Editing an antibody Fv against a Pseudomonas DUF3077 protein

The target is a DUF3077 domain-containing protein from Pseudomonas, or possibly one domain of it: MSKTTYLTPQQLFEESMRNIARSTSPAEVDRAGNKAMDRFDALLLIGEIDLAQAGDWAMQACHKATDMLLLIREADQRAADGLEI

The starting binder is an antibody Fv with heavy (HC) and light (LC) variable domains: VH: QVQLQQSGPRLVRPSQTLSLTCAISGDSIEKGFSTWSWIRQSPSRGLEWLGRTMYFRRFFNDYAVSVKSRITVNPDTSRNQFTLQLNSVTPEDTALYYCARENFFDPSRDPYYWGQGTLVTVSS VL: QSALTQPASVSGSPGQSITISCTGTSSDIGRIGSVTWYQQHPDKAPKVLLYYVNTRPSGVSSRFSGSKSGNTASLTISGLQAEDQADYHCSSLASSYDEVFGGGTKLTVL

Here is the predicted structure of the unmutated complex.
């Protein structure tokens, strides 16, 4: 595969997942997750992915967002506990 | 104040569909990252999560492997409620059924709310 | 066959501290921050005691605390009281995103 400035649908999916995973606040998770949904909707509309794949990718983005919210919550609790020391 | 009110029949015949409704007041079913679940309890299996619908821009469903072939959870935004449908029931589906809500993003309120429970008996 | 292992029963005397364990595989309980504990008295619905491992809802006594080390979560009840006699359940969000429960622990206050 030649190196290019254009990303494949699979590469765009992986970028979307990394953007959610970089989130450090609930607001960032929400923004990255919505951008992922917009991207998957756009890919579906132009026929680059089908309905089943768009649904699966949306589910994975939702699950990744859930993972990040749990991690952020736990990190906030550790910081609060440390401040009480 | 969030409240979950359950309704539905308490007796279901084997092979029929068990159908329960959970009505939500004090919050929207379309609240982002809210999880709306069905959980049941029986003496033989204890607490058992059945499935959920989760709102994140759209509704996404996860189902427990043990019931995945028979279960549907349906959100109804116009009535602010969600339903459980469990097809092809047997006496092993006799249990106390709960609906529940989880919201990870609202630090001003506890993230867990449970319905009052509905005892469903599957018997001829 | 519960995905999470709890002792079937524990007992203690008033004023003592007791601990209930909840152990599973890394895929069942390895997630950071997903453990929930429930208290259930006879003929009542489960009541959430702790979520996110150690966060108490409004109205839950500070005598209840939680911890997690590796794939084992623990509920600790300090200053044991007669009304603590109940069943206790743990749950976690598995890597499959299924919610999984322990088999429950019957606490007897002597």
């Amino acid at each position: 595969m030649s190196k290019t400035t254009y990303l494949t649908p699979q590469q765009l999916f992986e970028e979307s997942m990394r953007n959610i995973a970089r989130s450090t606040s609930p607001a960032e998770v929400d923004r990255a997750g919505n951008k992922a949904m917009d991207r998957f909707d756009a890919l579906l509309l132009i026929g680059e992915i089908d309905l089943a794949q768009a649904g699966d990718w949306a589910m994975q983005a939702c699950h990744k967002a859930t993972d990040m919210l749990l991690l952020i919550r736990e990190a906030d609790q550790r910081a609060a506990d440390g401040l009480e020391i | 104040q969030v409240q979950l009110q359950q309704s539905g029949p308490r007796l279901v015949r084997p092979s029929q569909t068990l159908s329960l409704t959970c009505a939500i007041s004090g919050d929207s079913i379309e609240k982002g990252f809210s999880t709306w679940s069905w959980i049941r309890q029986s003496p033989s299996r204890g607490l058992e999560w059945l499935g959920r619908t989760m709102y994140f821009r759209r509704f996404f469903n996860d189902y427990a492997v043990s019931v995945k072939s028979r279960i549907t959870v349906n959100p109804d935004t116009s009535r602010n409620q969600f339903t459980l449908q469990l097809n092809s029931v047997t006496p092993e589906d006799t249990a106390l059924y709960y609906c529940a809500r989880e919201n990870f993003f609202d630090p001003s309120r506890d993230p867990y709310y449970w319905g009052q429970g509905t005892l469903v008996t599957v018997s001829s | 066959q519960s995905a999470l292992t709890q002792p079937a029963s524990v007992s203690g005397s008033p004023g003592q501290s007791i601990t209930i364990s909840c152990t599973g595989t890394s895929s069942d309980i390895g997630r950071i921050g997903s453990v929930t504990w429930y208290q259930q008295h006879p003929d009542k619905a489960p009541k959430v005691l702790l979520y996110y491992v150690n966060t108490r809802p409004s109205g839950v006594s500070s005598r209840f605390s939680g911890s997690k080390s590796g794939n084992t979560a623990s509920l600790t009840i300090s200053g044991l009281q007669a009304e603590d006699q109940a069943d206790y359940h743990c749950s976690s969000l598995a890597s499959s995103y299924d919610e999984v429960f322990g088999g429950g622990t019957k606490l007897t206050v002597l």

The site is a helical surface of the target. It offers nonpolar side chains such as Met37, Met59, Cys62, Leu69 and Leu70, alongside the acidic Asp38, Asp41 and Asp67 and the basic Arg73. At the start, the binder's CDR-H2 loop covers the area around Met37 and Cys62, while its light chain meets the stretch from His63 to Glu74.

Binder residues always carry HC or LC, and unlabelled residues belong to the target. Numbering runs sequentially along each chain and follows no antibody scheme. Each candidate is made from, and compared with, the best design so far, called the parent. All structures and outcomes here are computed rather than measured, so read every effect on binding as a prediction.

1. HC F104Y + LC Y97H outperforms the starting design in silico and becomes the parent. In CDR-H3, HC Phe104 only grazes Leu70, whereas the tyrosine rests against both Thr66 and Leu70. In CDR-L3, LC His97 keeps the old tyrosine's contact with His63 and hydrogen bond to Asp67, but its smaller ring packs against Thr66 instead of Asp67. Elsewhere, HC Arg57 adds a hydrogen bond to Asn34, LC Ile32 trades Glu74 for Asp67 and Leu70, and HC Phe56 leaves Cys62. A closer fit around Thr66 and Leu70 may explain the gain, though neither edit can be credited alone.

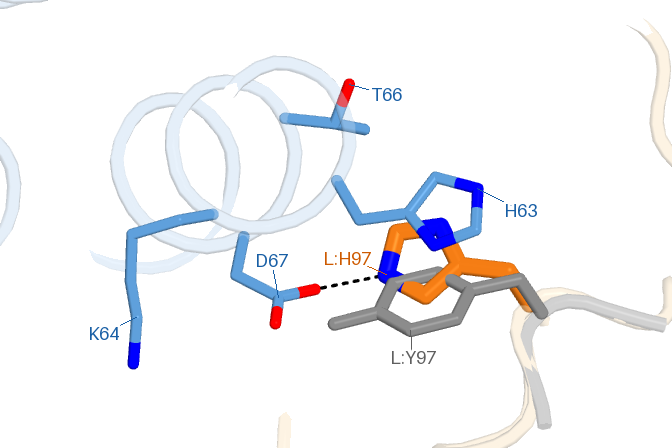
LC Y97H beside target His63, Thr66 and Asp67, with the old side chain in gray, the new one in orange and target residues in blue. Here and below, any dashes link polar atoms that lie close in one sampled model; the text goes by what most predictions agree on, which may be fewer bonds.

2. HC N61R + LC H97T underperforms the parent in silico. HC position 61, in CDR-H2, only brushes Met59 with either side chain. LC Thr97 still meets His63 but loses Thr66 and the hydrogen bond to Asp67, and CDR-L1 gives up some packing on Asp67 and Leu70. Threonine may be too short to span this patch, although a cost from the new arginine cannot be excluded.

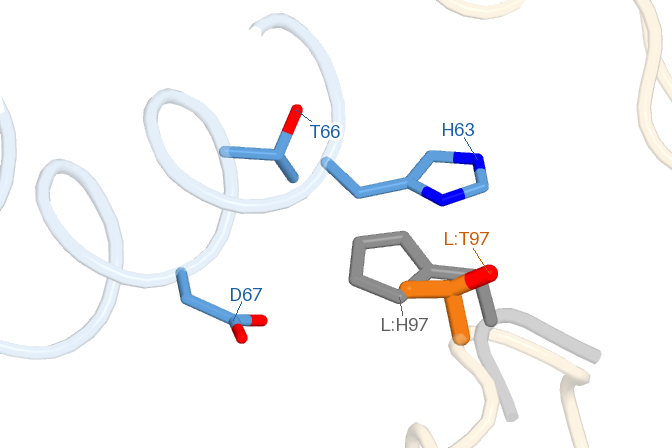
LC H97T with target His63, Thr66 and Asp67.

3. LC I32L + LC Y52Q comes out level with the parent and is not kept. In CDR-L1, leucine preserves the isoleucine's contacts with Asp67 and Leu71, and in CDR-L2, glutamine stays against Arg73 as the tyrosine does. Both positions lose Leu70, which suggests that these particular contacts with it are dispensable.

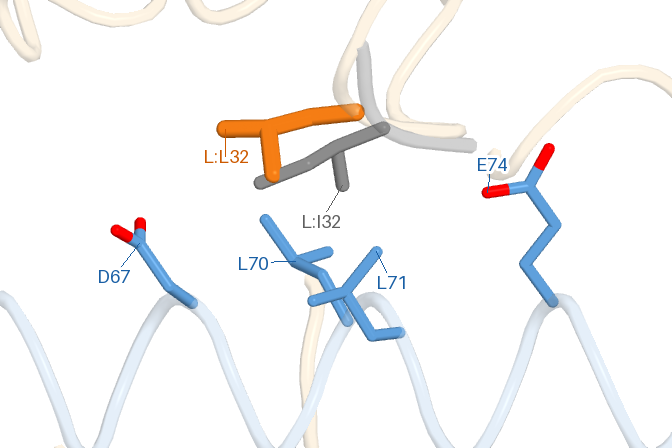
LC I32L among target Asp67, Leu70, Leu71 and Glu74.

4. With HC F33N + HC F60V, computed performance is about unchanged, and the parent stays. In CDR-H1, HC Phe33 lies against Ala65 and Leu69, while asparagine finds no lasting partner. In CDR-H2, HC Phe60 spans Met37, Ala58, Met59 and Cys62, of which valine reaches only Met59. Contacts with Asn34 also go. In return, HC Phe56 picks up Cys62 and Ala65, and LC Thr55 hydrogen-bonds to Arg73. This may compensate, but the contacts do not fully explain why removing two rings costs so little.

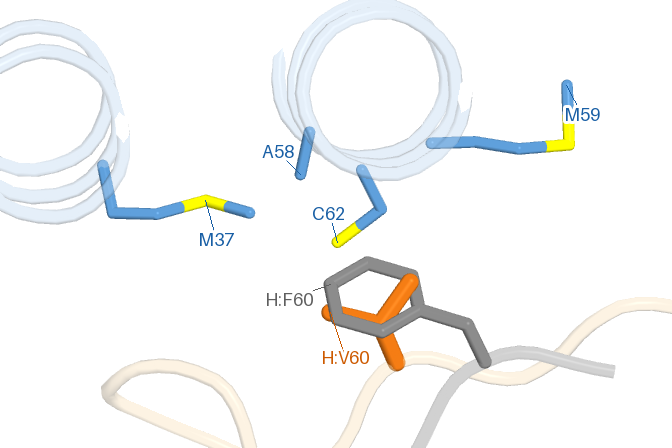
HC F60V facing target Met37, Ala58, Met59 and Cys62.

5. LC R31G + LC V53T roughly matches the parent in silico and is set aside. Glycine removes the salt bridge from LC Arg31, in CDR-L1, to Asp67, while LC position 53, in CDR-L2, has no stable contact before or after. The light chain loses some packing on Thr66 and Leu70 as HC Phe33 and HC Met54 settle against Thr66. Either the salt bridge contributes little, as is common for ion pairs near solvent, or the new packing offsets its loss.

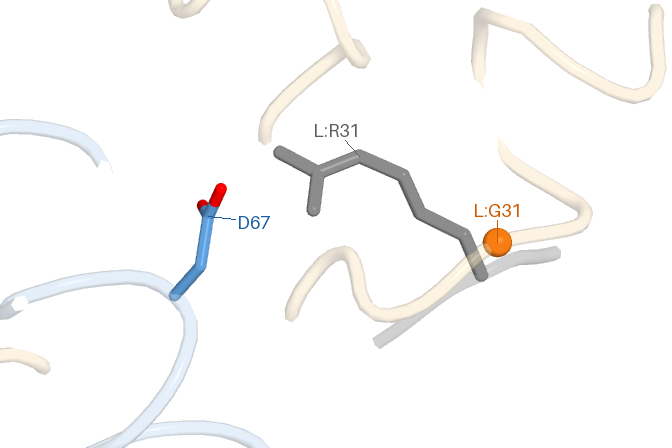
LC R31G next to target Asp67.

6. HC G32S + HC Y104F outperforms the parent in silico. In CDR-H1, serine makes a glancing contact with Asp30 where glycine has no steady one. HC position 104 returns to phenylalanine, keeping Leu70 and releasing Thr66. These small changes do not readily explain the gain. Serine may restrain a flexible loop, or a ring without a hydroxyl may suit its surroundings better, and the candidate cannot separate the two. It becomes the parent, carrying HC G32S + LC Y97H relative to the start.

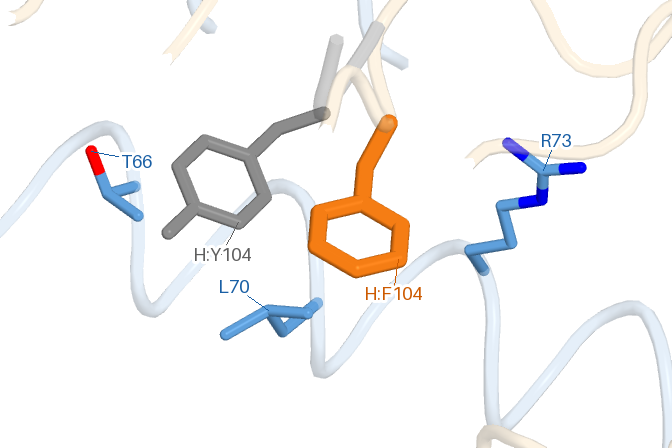
HC Y104F with target Thr66, Leu70 and Arg73.

7. HC F105Y + LC G33N ties with the new parent, which is retained. In this parent, HC Phe105 of CDR-H3 lies against Pro26 and Asp30. Tyrosine keeps Pro26 and exchanges Asp30 for Leu69. In CDR-L1, asparagine turns a faint contact with Glu74 into fuller packing, with no evident benefit. HC position 105 appears to accept either aromatic ring.

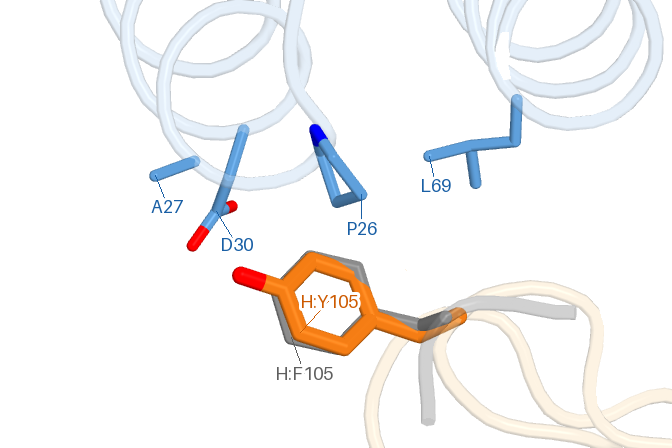
HC F105Y near target Pro26, Ala27, Asp30 and Leu69.

8. HC F60W + LC H97Y underperforms by a wide margin in silico. Tryptophan holds Met37, Ala58 and Cys62 but loses Met59. The restored LC Tyr97 still hydrogen-bonds to Asp67, yet lacks the histidine's packing on Thr66 and the hydrogen bond it makes to the His63 backbone in this parent. The binder shifts, and heavy-chain contacts with Asp30, Cys62 and Leu70 are lost elsewhere. Both edits enlarge a ring, so crowding is a plausible cause, though its source is not isolated.

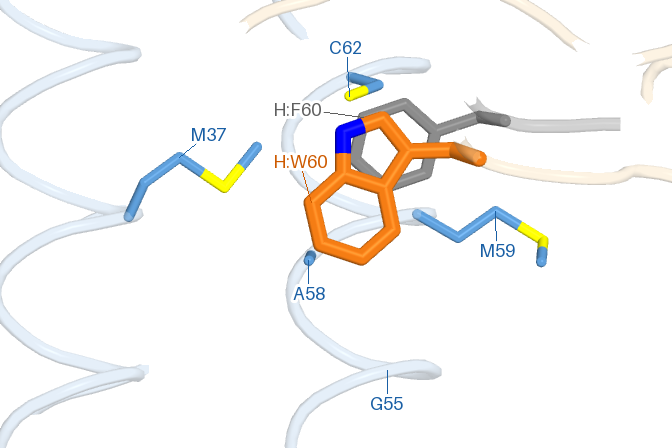
HC F60W beside target Met37, Ala58, Met59 and Cys62.

9. The candidate HC R57H + LC H97Y underperforms the parent in silico. HC Arg57, in CDR-H2, hydrogen-bonds to Asn34, lies along Met37 and forms salt bridges with Asp38 and Asp41. Histidine, shorter and mostly neutral, manages only the Met37 contact and a hydrogen bond to Asp38. LC Tyr97 again lacks the bond to the His63 backbone, and HC Met54 and HC Phe104 again lose their packing. Poorer charge pairing probably matters, but the tyrosine may share the cost.

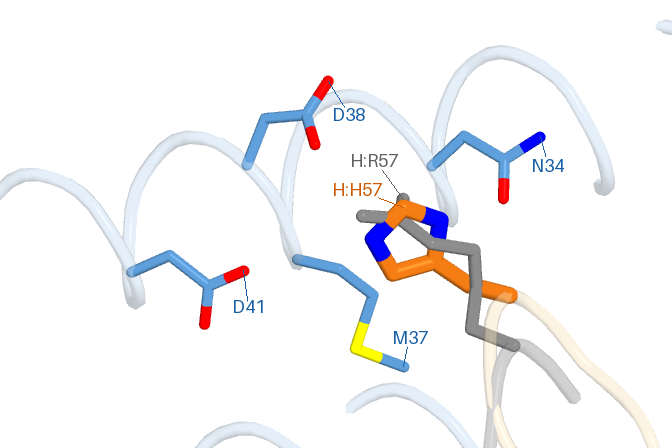
HC R57H with target Asn34, Met37, Asp38 and Asp41.

10. HC R57S + HC F105N heavily underperforms in silico. Serine gives up the arginine's hydrogen bonds and salt bridges and scarcely reaches Met37. Asparagine loses the ring's packing on Pro26 and Asp30 and merely skims Leu69. The binder moves on the target, and LC His97 leaves Thr66. The likely reading is that two separate supports, one charged and one aromatic, have gone at once.

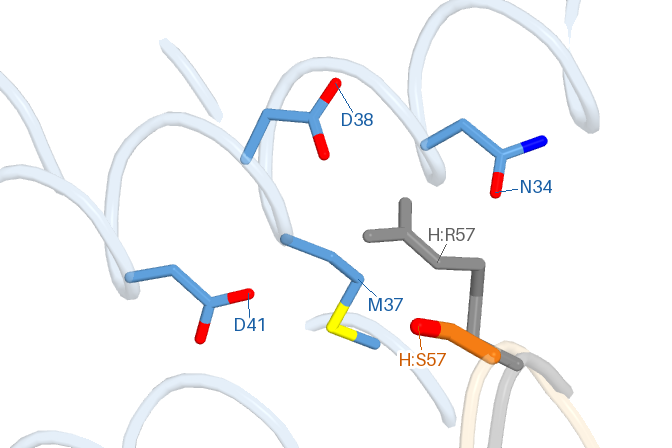
HC R57S facing target Asn34, Met37, Asp38 and Asp41.

11. In silico, HC F56I + LC Y52E underperforms the parent. HC Phe56, in CDR-H2, covers Gly33, Asn34 and Met37, where the glycine's lack of a side chain leaves room for a flat ring. Branched isoleucine makes only light contact with Met37 and Cys62. HC Arg57 also loses a hydrogen bond to Asn34, and HC Phe105 leaves Pro26. LC Glu52 drops Leu70 but forms a salt bridge with Arg73, which also gains a bond to the HC Phe104 backbone. The new polar contacts apparently cannot repay these losses.

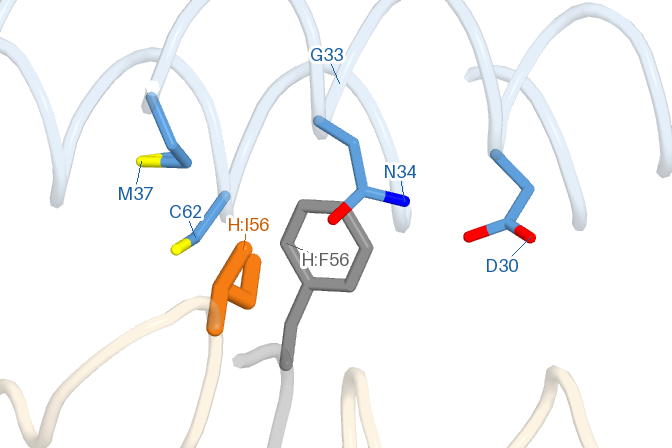
HC F56I near target Gly33, Asn34, Met37 and Cys62.

12. HC N103Q + HC F105T underperforms the parent sharply in silico. HC position 103, in CDR-H3, has no persistent target contact in either form. HC Thr105 has none either, so the packing on Pro26 and Asp30 vanishes, and other loops lose contacts with Asp30, Thr66 and Asp67. Together with candidate 10, this points to the ring at HC position 105, although the glutamine could also disturb the loop's shape.

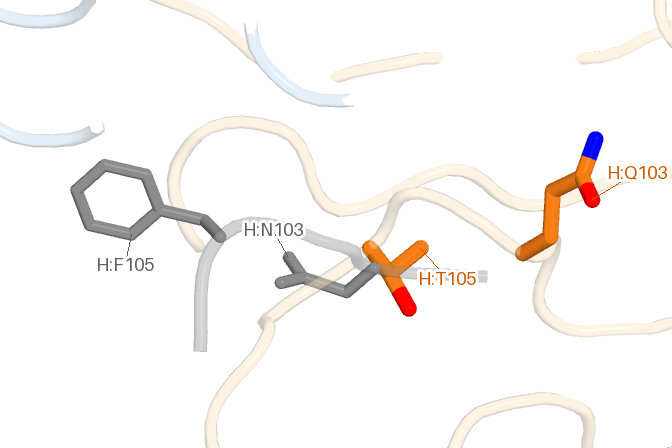
HC N103Q + HC F105T, with the old binder laid onto the new pose and no target residue near enough to be drawn.

13. HC M54I + LC Y52R performs on a par with the parent and is not carried forward. In CDR-H2, isoleucine loosens the methionine's contact with Cys62. LC Arg52 keeps the packing against Leu70 and Arg73, despite bringing two positive charges together. LC Thr55 gains a hydrogen bond to Gln77, while HC Phe33 and HC Phe105 lose Asp30. As in candidate 3, LC position 52 seems tolerant, perhaps because a long side chain can supply some of the ring's packing.

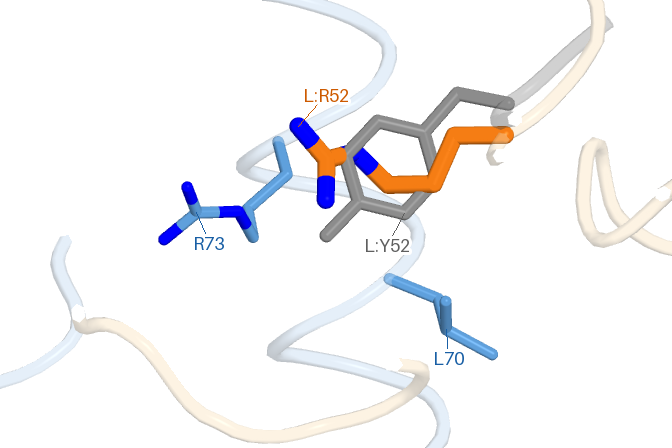
LC Y52R beside target Leu70 and Arg73.

14. HC F60P + HC F105G greatly underperforms in silico. The binder adopts a different pose, with HC Pro60 against Leu51 and Gly55 instead of the patch around Met37 and Cys62. HC Gly105 leaves Pro26 and Asp30 and only grazes Thr66 and Leu69. Besides removing two rings, the edits alter backbone freedom, since proline restricts it and glycine increases it. Either effect could undo the parent's fit.

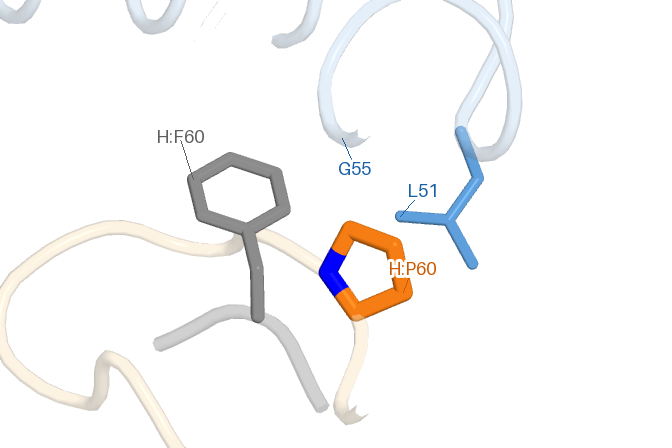
HC F60P with target Leu51 and Gly55, the old binder laid onto the new pose.

15. With HC F56A + LC I32V, the design underperforms the parent in silico. Alanine retains Met37 but no longer covers Gly33 and Asn34. Valine loses Leu70 and Leu71 and hardly reaches Asp67. The binder shifts, HC Phe33 moves from Asp30 and Leu69 to Met37 and Cys62, and HC Arg57 loses its salt bridge to Asp41. Both smaller side chains may leave space unfilled, and the result agrees with candidate 11 in suggesting a role for the HC Phe56 ring.

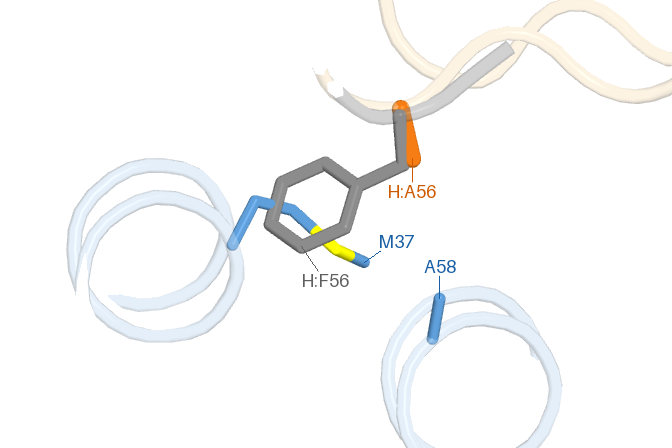
HC F56A near target Met37 and Ala58.

16. HC D106E + LC H97P makes little difference in silico, so the parent stands. Proline keeps contact with His63 but loses Thr66 and the hydrogen bonds to His63 and Asp67. In CDR-H3, a faint contact between HC Asp106 and Arg73 becomes a backbone hydrogen bond with glutamate in place. LC Tyr52 gains Glu74, while HC Arg58 loses its salt bridge to Asp41. The histidine's hydrogen bonds thus seem dispensable or replaceable, which cautions against blaming candidate 2 on their loss alone.

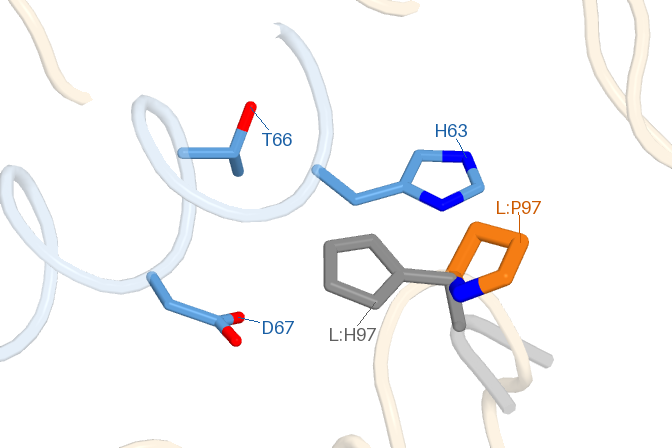
LC H97P with target His63, Thr66 and Asp67.

The best design is candidate 6, which carries HC G32S + LC Y97H, far outperforms the start in silico and has a confidently predicted interface: VH: QVQLQQSGPRLVRPSQTLSLTCAISGDSIEKSFSTWSWIRQSPSRGLEWLGRTMYFRRFFNDYAVSVKSRITVNPDTSRNQFTLQLNSVTPEDTALYYCARENFFDPSRDPYYWGQGTLVTVSS VL: QSALTQPASVSGSPGQSITISCTGTSSDIGRIGSVTWYQQHPDKAPKVLLYYVNTRPSGVSSRFSGSKSGNTASLTISGLQAEDQADYHCSSLASSHDEVFGGGTKLTVL

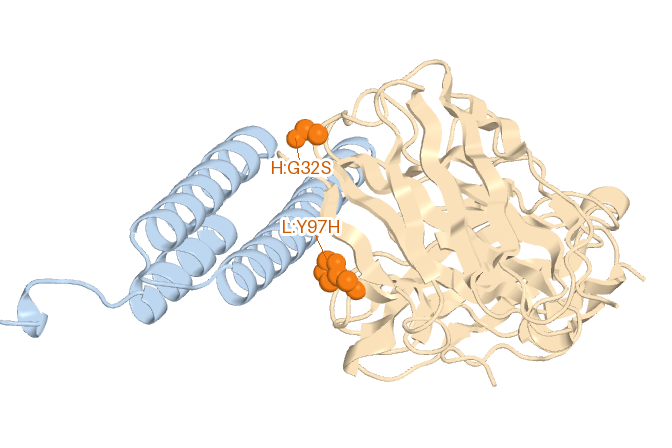
The whole final complex, with the target in pale blue, the binder in pale orange and the side chains that differ from the start as orange spheres.

The predictions favor a binder that lays heavy-chain aromatic rings against the target's helices and answers its acidic patch with a long, positive side chain. That means phenylalanine or tyrosine at HC 105 near Pro26, phenylalanine at HC 56 over Gly33 and Met37, and arginine at HC 57 reaching Asn34, Asp38 and Asp41. Phenylalanine also suits HC 60, on the nonpolar patch around Met59, although valine is tolerated in one pairing. The favored combination includes serine at HC 32, phenylalanine at HC 104 against Leu70, and a compact, hydrogen-bonding histidine at LC 97 beside His63, Thr66 and Asp67. HC 33, HC 54, LC 31 and LC 52 appear more forgiving.

The predictions disfavor small side chains at HC 105, loss of the ring at HC 56, shorter neutral residues at HC 57, tryptophan or proline at HC 60, and tyrosine or threonine at LC 97. Because every candidate combines two edits, each of these preferences remains an inference, firmest where several different pairings agree, as they do at HC 105.